# Nanobody mutants against an Arsenophonus phage tail assembly chaperone

The target was a phage tail assembly chaperone from Arsenophonus.

Target sequence: MAKFTLIPKPTFKANVLIPVAGKKEPEVVTFTFNHKAMSELETMREMPIDEFYQQIIADWAIEEPYHADNLKLLFDNYPPAASAISTTYYSELLGQREKNS

Starting nanobody, the initial baseline: QVQLVESGGALVQPGGSLRLSCAASGFTSIIYTDSWYRQAPGKEREWVAAIFSLIGFTSYEDSVKGRFTISRDDARNTVYLQMNSLKPEDTAVYYCARLTVRRNKPKFYWGQGTQVTVSS

The two are predicted to dock like this:
């Protein structure tokens, strides 16, 4: 039985929308992300951006295996993917805050 | 409710400059990515640039690197595209888009577009 603890689960899953040229609707790709503490994310701010994505991604539901070379291929072939991943990651990790409407 | 409105499209000569604006209203999310896309007649819509709201990551399609700059004014909830050294192949309708994610539910929103024409 799971209960709230001070040590979060090491990973979480989220769906990322990746726009694809020539398609009406974005593709939905499930990623497994690494949980990072806010103090850890602060130190990661200075790292090269490709290392940043490798640190926050643990796995993906793409048929090809997840590793650094295939992550580079994803970004080369689907340039919108990088920002889609970061928006999804931070939104799920921090819990998106909304202003009263 | 939510709205993205582009402005600033015009007719310019090759080598000229333009700044496009995209004003966002009605959005409550503070974590999002703003992007510019463009579509020339008879072609597929293509991604141009993106900026992530939280930590300011920017990215650009290769053909516009060094010529275009995406930026944000958080106080006005407006994203800009500064376009320099314009070429005829930059002629297109430019669209802004916003990606928001809430409780594992991502959503894209699109503006209506603004026409940029680069011609002598």
């Amino acid at each position: 039985m799971a209960k709230f603890t001070l040590i979060p689960k090491p990973t979480f899953k989220a769906n990322v929308l990746i726009p694809v040229a020539g398609k009406k609707e974005p593709e939905v790709v499930t990623f497994t992300f690494n949980h990072k503490a806010m103090s850890e994310l602060e130190t990661m701010r200075e790292m090269p951006i490709d290392e940043f994505y490798q640190q926050i991604i643990a796995d993906w539901a793409i048929e090809e295996p997840y590793h650094a070379d295939n992550l580079k291929l994803l970004f080369d072939n689907y340039p919108p993917a990088a920002s889609a991943i970061s928006t999804t990651y931070y939104s799920e990790l921090l819990g998106q805050r909304e202003k009263n409407s | 409710q939510v709205q993205l409105v582009e402005s600033g499209g015009a007719l310019v000569q090759p080598g000229g400059s333009l700044r496009l604006s995209c004003a966002a209203s009605g959005f409550t999310s503070i974590i999002y990515t703003d992007s510019w896309y463009r579509q020339a007649p008879g072609k597929e819509r293509e991604w141009v640039a993106a900026i992530f709201s939280l930590i300011g990551f920017t990215s650009y399609e290769d053909s516009v690197k060094g010529r275009f700059t995406i930026s944000r004014d958080d106080a006005r909830n407006t994203v800009y595209l500064q376009m320099n050294s314009l070429k005829p192949e930059d002629t297109a309708v430019y669209y802004c888009a916003r990606l928001t994610v809430r409780r594992n539910k991502p959503k894209f929103y699109w503006g209506q577009g603004t026409q940029v024409t680069v011609s002598s």

All structures and outcomes here were predicted by a structural model and, however plausible, were not verified by measurement.

## The CDR2 face and the base of CDR3

The first mutation, p.Ala50Gln, replaced a CDR2 alanine that only grazed target Ser83. The mutant was predicted to be about as potent a binder as the baseline and was not kept. Gln50 lay against target Ser83 and hydrogen-bonded to it and to the Pro79 backbone. These bonds may only have repaid the cost of taking an amide out of water.

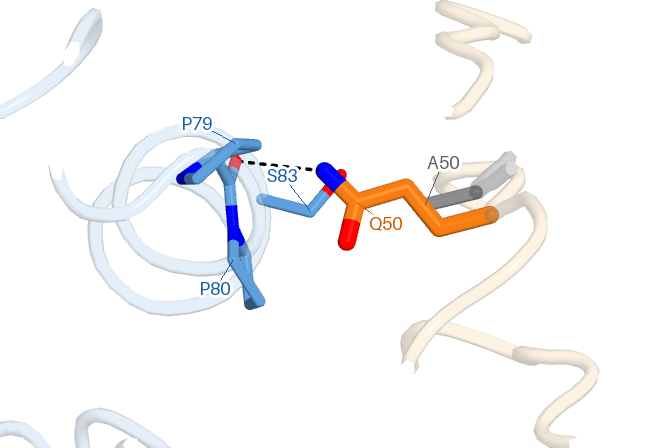
The p.Ala50Gln site, with the old side chain in gray, the new one in orange, and target Pro79, Pro80 and Ser83 in blue. Each close-up shows one of several predicted models, with close polar atoms joined by dashes; a bond that most other predictions lack is treated as absent in the text.

In CDR3, p.Phe108Gly removed a ring that rested on target Leu17, Pro19 and Pro26. It likely disfavored complex formation severely and was dropped. The model could not place the binder reliably. Glycine probably left this nonpolar patch uncovered and loosened the loop.

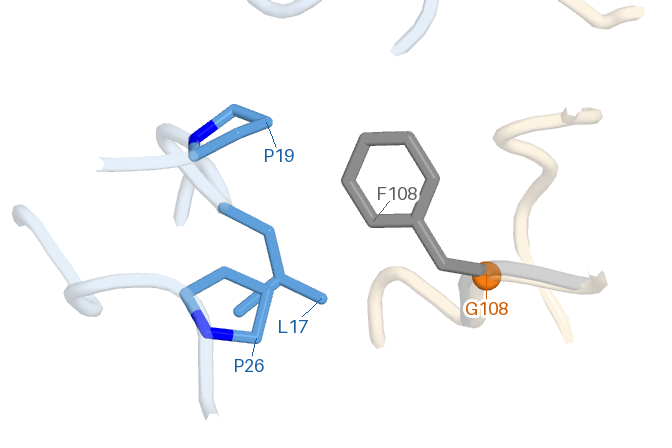
The p.Phe108Gly mutant overlaid on the baseline pose, with target Leu17, Pro19 and Pro26.

The mutation p.Ile55Phe changed a CDR2 residue that contacted target Tyr90. The binder ended up with better predicted binding and became the baseline. Phe55 retained target Tyr90 and also reached Arg45, although the added contact was not necessarily the cause of the gain.

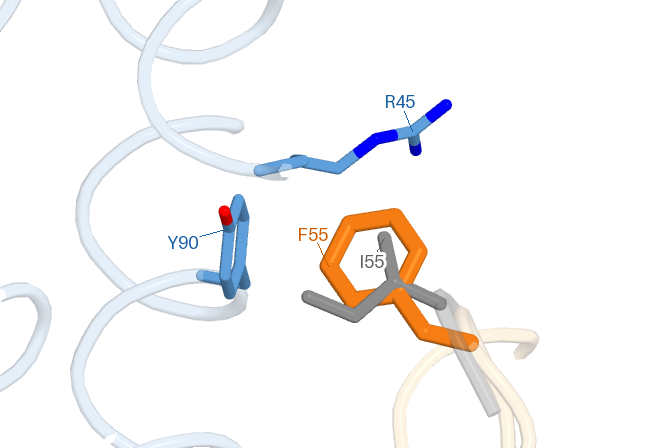
The p.Ile55Phe site with target Arg45 and Tyr90.

Next, p.Phe55Arg exchanged that ring, set against target Arg45 and Tyr90, for a charged chain. In the model, this binder performed like the baseline, so Phe55 stayed. Arg55 lay along target Arg45 and hydrogen-bonded to its backbone and to Tyr90, while binder Phe57 picked up target Phe52. Polar bonds may have compensated for the lost ring.

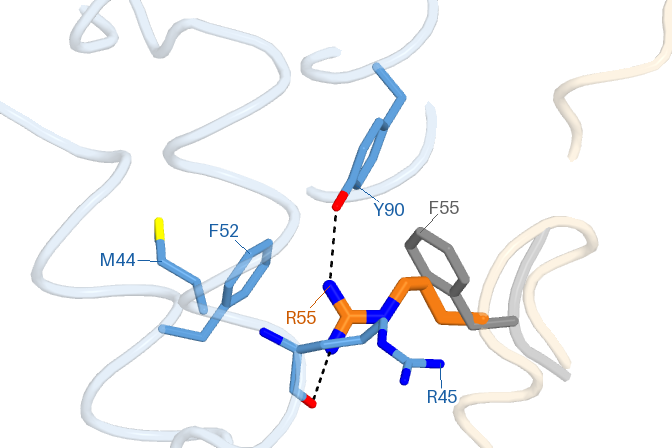
The p.Phe55Arg site with target Met44, Arg45, Phe52 and Tyr90.

Also in CDR2, p.Phe52Ile replaced the binder's ring on the target helix bearing Ser86, Thr87 and Tyr90. Following this mutation, the target was expected to be bound far worse, and the baseline stood. No dependable complex emerged. A shorter, branched side chain probably could not reproduce the ring's broad fit.

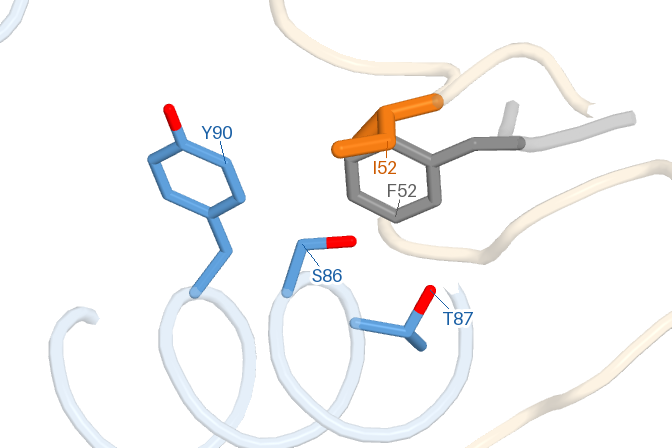
The p.Phe52Ile site with target Ser86, Thr87 and Tyr90.

In CDR3, p.Leu99Met altered a residue seated on target Ala84 and Thr87. It was predicted to make the binder less potent and was set aside. Met99 touched the same residues, but binder Phe108 lost target Pro26. The more flexible methionine may have supported the loop less firmly.

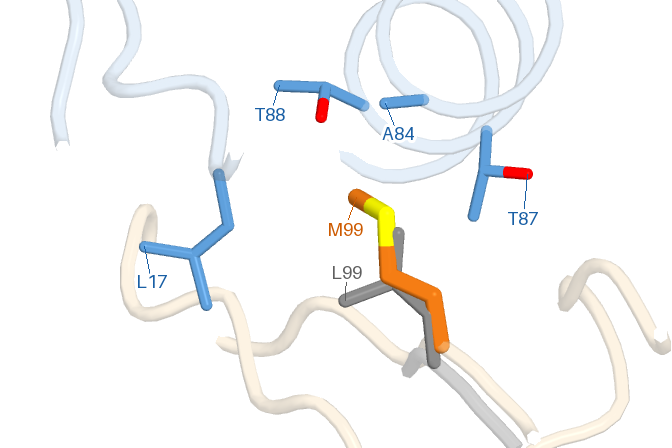
The p.Leu99Met site with target Leu17, Ala84, Thr87 and Thr88.

With p.Phe55Asn, a small amide replaced the CDR2 ring beside target Arg45 and Tyr90. This likely left complex formation about unchanged, and Phe55 was retained. Asn55 made no lasting target contact. Since phenylalanine, arginine and asparagine fared alike, contacts did not explain the earlier gain over isoleucine.

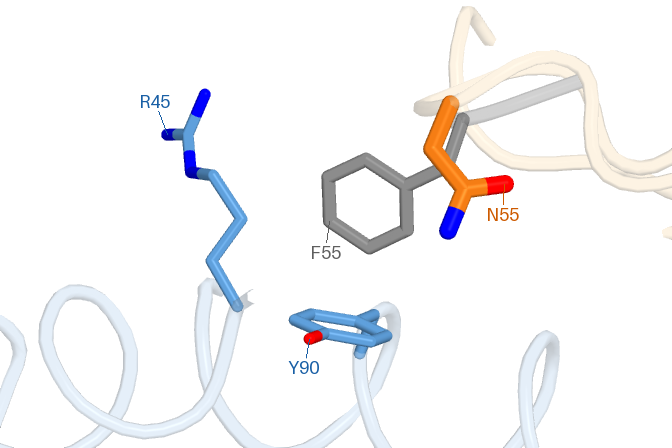
The p.Phe55Asn site with target Arg45 and Tyr90.

## CDR1 and CDR3 along the target's helix and tail

The mutant p.Ile31Ser + p.Arg103Lys changed both loops. In CDR1, Ile31 had nestled against target Thr87, Tyr90, Ser91, Leu94 and Gln96, with its backbone bonded to Gln96. In CDR3, Arg103 had just brushed target Glu92. The binder ended up binding worse in the prediction, and neither mutation was kept.

Ser31 touched target Tyr90 and Ser91 and hydrogen-bonded to the backbone of Thr87 and Ser91, while binder Lys103 sat against the similarly charged target Arg97. Binder Ile30 gained target Leu94, and binder Glu44 bonded to the target's Gly22 backbone. Lost nonpolar packing, charge repulsion or both could have been responsible.

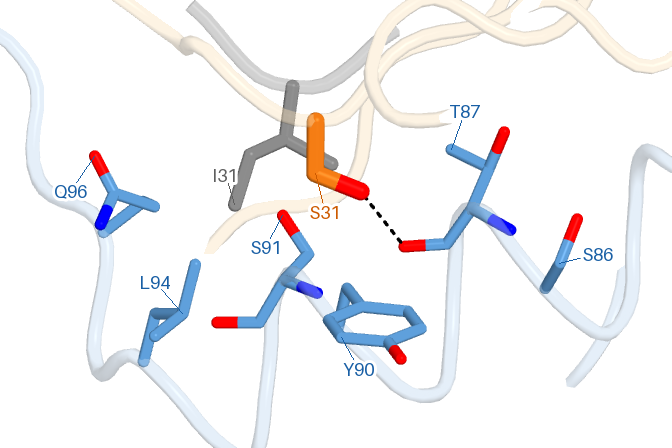
The p.Ile31Ser site with target Ser86, Thr87, Tyr90, Ser91, Leu94 and Gln96.

Within CDR1, p.Ser29Asn + p.Ile31Val replaced a serine lying on target Gln96 and shortened the same isoleucine. This binder outperformed the baseline in the model, and both mutations were carried forward. Asn29 only skimmed target Gln96, Arg97 and Lys99. Val31 still met target Thr87, Tyr90, Ser91 and Gln96, but lacked the Leu94 contact and the backbone bond. The contacts offered no clear reason, and neither mutation could be credited alone.

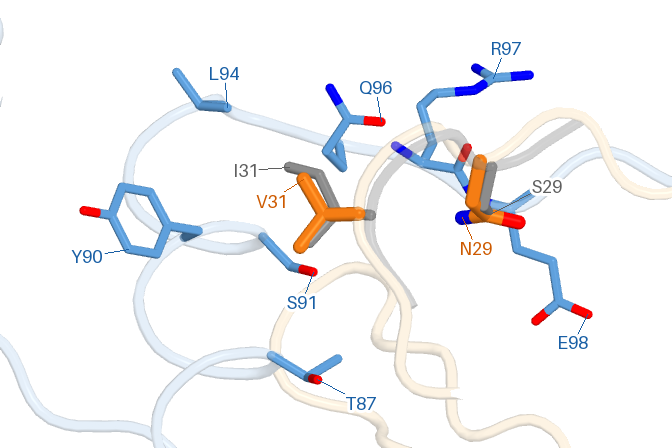
The p.Ser29Asn + p.Ile31Val sites with target Thr87, Tyr90, Ser91, Leu94, Gln96, Arg97 and Glu98.

Then p.Val31Leu enlarged the residue facing target Thr87, Tyr90, Ser91 and Gln96. After this change, the target was predicted to be bound far worse, so valine remained. The binder found no convincing placement. Leucine branches farther from the backbone than valine or isoleucine, a shape that may have fitted the helix poorly.

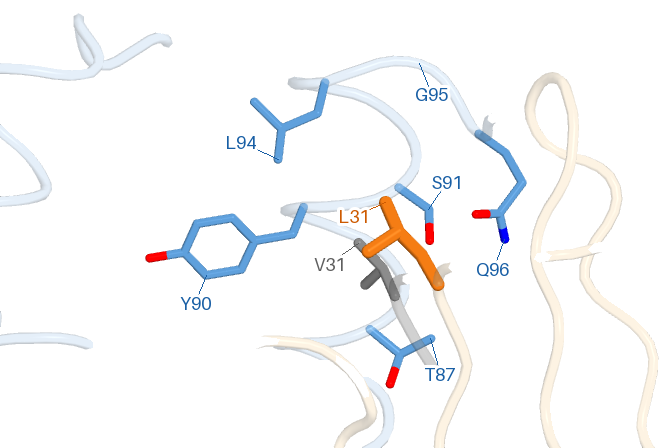
The p.Val31Leu site with target Thr87, Tyr90, Ser91, Leu94, Gly95 and Gln96.

In CDR3, p.Arg102Asn replaced an arginine that by then made only glancing contact with target Glu92, Gln96 and Glu98. It rendered the binder more potent in the model and entered the baseline. Asn102 lay against target Arg97 and Glu98 and hydrogen-bonded to the Glu98 backbone. The backbones of binder Val101 and Arg103 gained bonds to target Gln96, and Arg103 also met target Arg97. A shorter, neutral residue may have let the target's C-terminal tail settle closer.

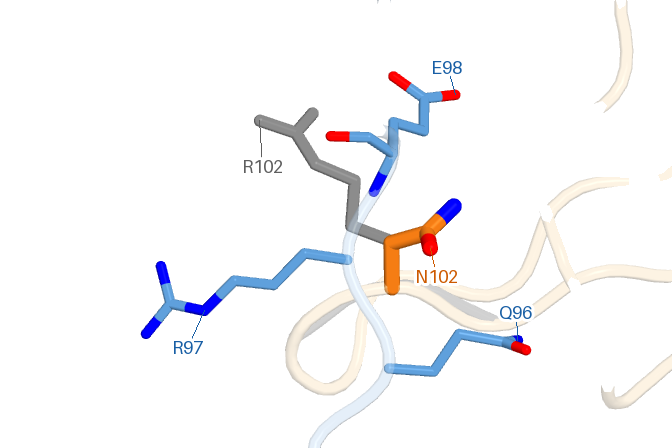
The p.Arg102Asn site with target Gln96, Arg97 and Glu98.

On this baseline, p.Val31Leu again replaced the valine, which now touched target Thr87, Tyr90 and Ser91 and bonded through its backbone to Gln96. The mutation likely disfavored complex formation strongly and was discarded. Leu31 kept that bond but contacted target Tyr90, Leu94 and Gln96, while binder Arg103 lost its hold on target Gln96 and Arg97. Leucine apparently could not occupy valine's seat and may have displaced the tail.

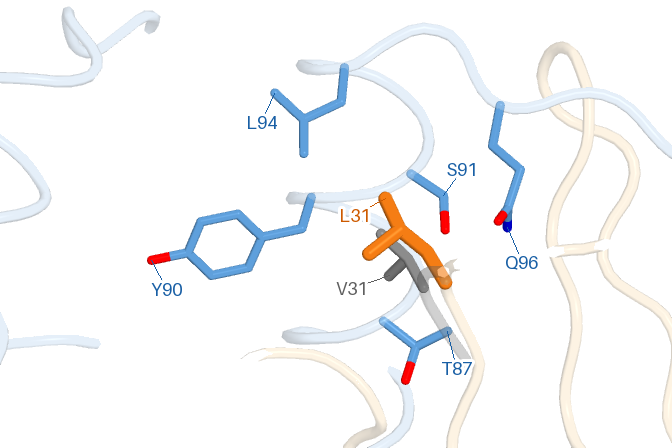
The p.Val31Leu site with target Thr87, Tyr90, Ser91, Leu94 and Gln96.

## The central helix and its flanks

In CDR2, p.Phe52Leu put an aliphatic side chain where the ring had covered target Ser86, Thr87 and Tyr90. The binder bearing it underperformed the baseline in the model and was not kept. Leu52 reached the same residues and binder Phe57 gained target Arg45, but binder Arg103 lost target Gln96 and Arg97. Together with the isoleucine result, this suggested that a flat ring mattered beyond hydrophobicity alone.

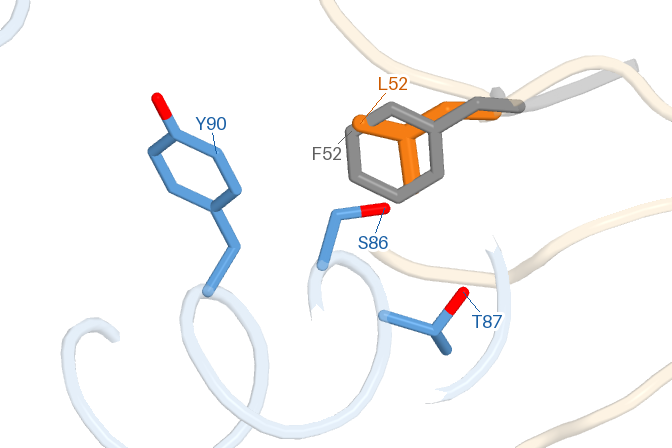
The p.Phe52Leu site with target Ser86, Thr87 and Tyr90.

In CDR3, p.Phe108Leu made the same exchange over target Leu17, Pro19 and Pro26. Following it, the target was expected to be bound better, and the mutant became the baseline. Leu108 only lightly touched target Leu17 and Pro19, while the backbone of binder Asn104 gained a bond to target Asn15. Leucine may have eased the loop toward that strand while keeping nonpolar bulk that glycine lacked.

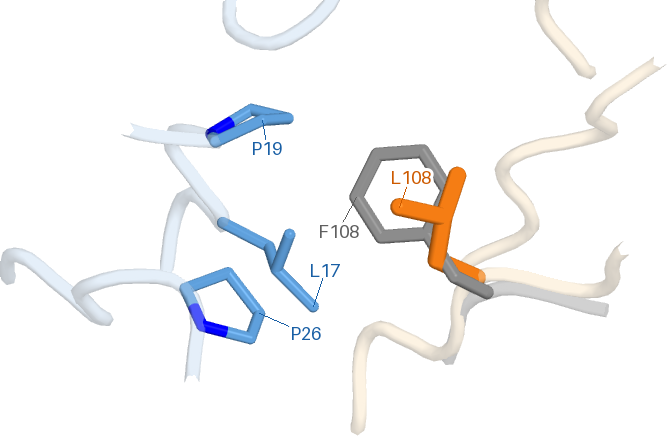
The p.Phe108Leu site with target Leu17, Pro19 and Pro26.

In CDR1, p.Asn29Phe replaced an amide that now rested on target Gln96 and hydrogen-bonded to Asn100. It was predicted to leave the binder less potent, so Asn29 stayed. Phe29 spread over target Gln96, Arg97 and Glu98, and binder Val31 gained target Gln96. However, binder Thr33 lost its bond to target Ser83, binder Phe57 lost target Ile49, and binder Arg103 neared the positive target Arg97. A bulky ring on the polar tail may have shifted the wider interface.

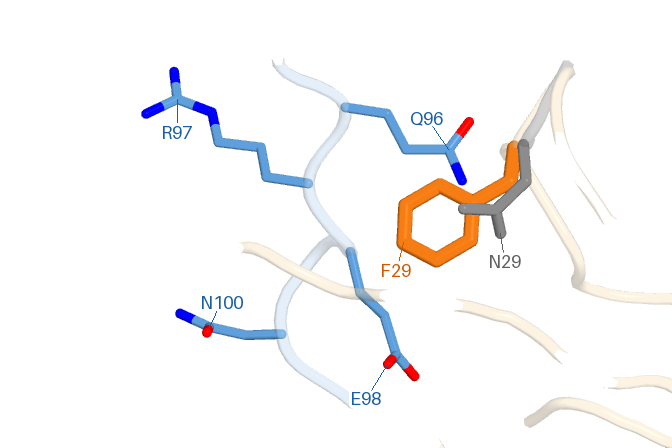
The p.Asn29Phe site with target Gln96, Arg97, Glu98 and Asn100.

The CDR1 mutation p.Thr33Leu replaced a threonine that sat on target Ser83 and hydrogen-bonded to its backbone and to Thr87. It likely hindered complex formation greatly and was rejected. No trustworthy binding arrangement was obtained. Leucine lacked the hydroxyl for those bonds and was probably too large for the space.

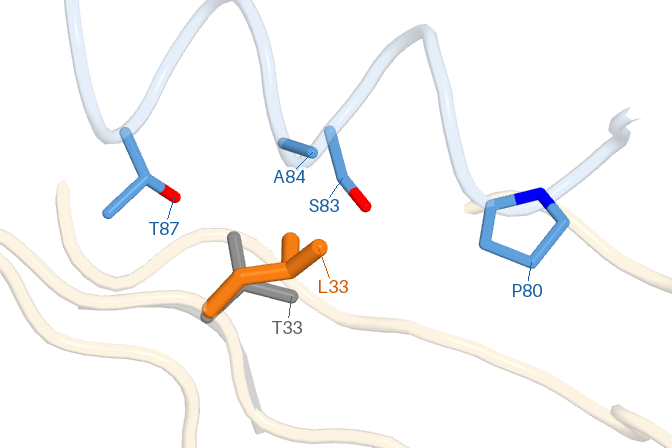
The p.Thr33Leu mutant overlaid on the baseline pose, with target Pro80, Ser83, Ala84 and Thr87.

## The whole interface

The best design carried p.Ser29Asn + p.Ile31Val + p.Ile55Phe + p.Arg102Asn + p.Phe108Leu. It was predicted to bind far better than the start, with a confidently modelled interface.

Final sequence: QVQLVESGGALVQPGGSLRLSCAASGFTNIVYTDSWYRQAPGKEREWVAAIFSLFGFTSYEDSVKGRFTISRDDARNTVYLQMNSLKPEDTAVYYCARLTVNRNKPKLYWGQGTQVTVSS

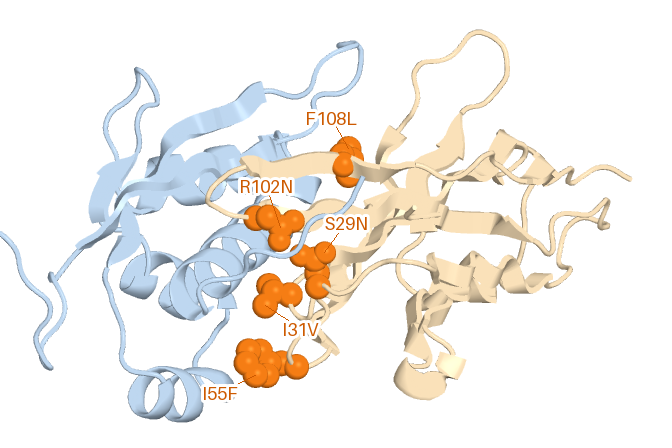
The final complex, with the target in pale blue, the binder in pale orange, and side chains differing from the start as orange spheres.

The predictions favored a close fit to the target helix from Ser83 to Ser91. On the binder, this meant a compact, beta-branched Val31, a small hydrogen-bonding Thr33, an aromatic Phe52, and leucine over methionine at 99. Along the target's tail they favored neutral amides at binder positions 29 and 102, and near target Leu17 and Pro19 a medium-sized nonpolar residue at binder 108. Binder positions 50 and 55 tolerated more variety.

The predictions argued against leucine at 31 or 33, isoleucine or leucine at 52, glycine at 108 and phenylalanine at 29. Ser31 and Lys103 were disfavored as a pair. Added contacts alone were a poor guide to predicted binding, which seemed to depend more on side-chain shape and on how the neighboring loops settled.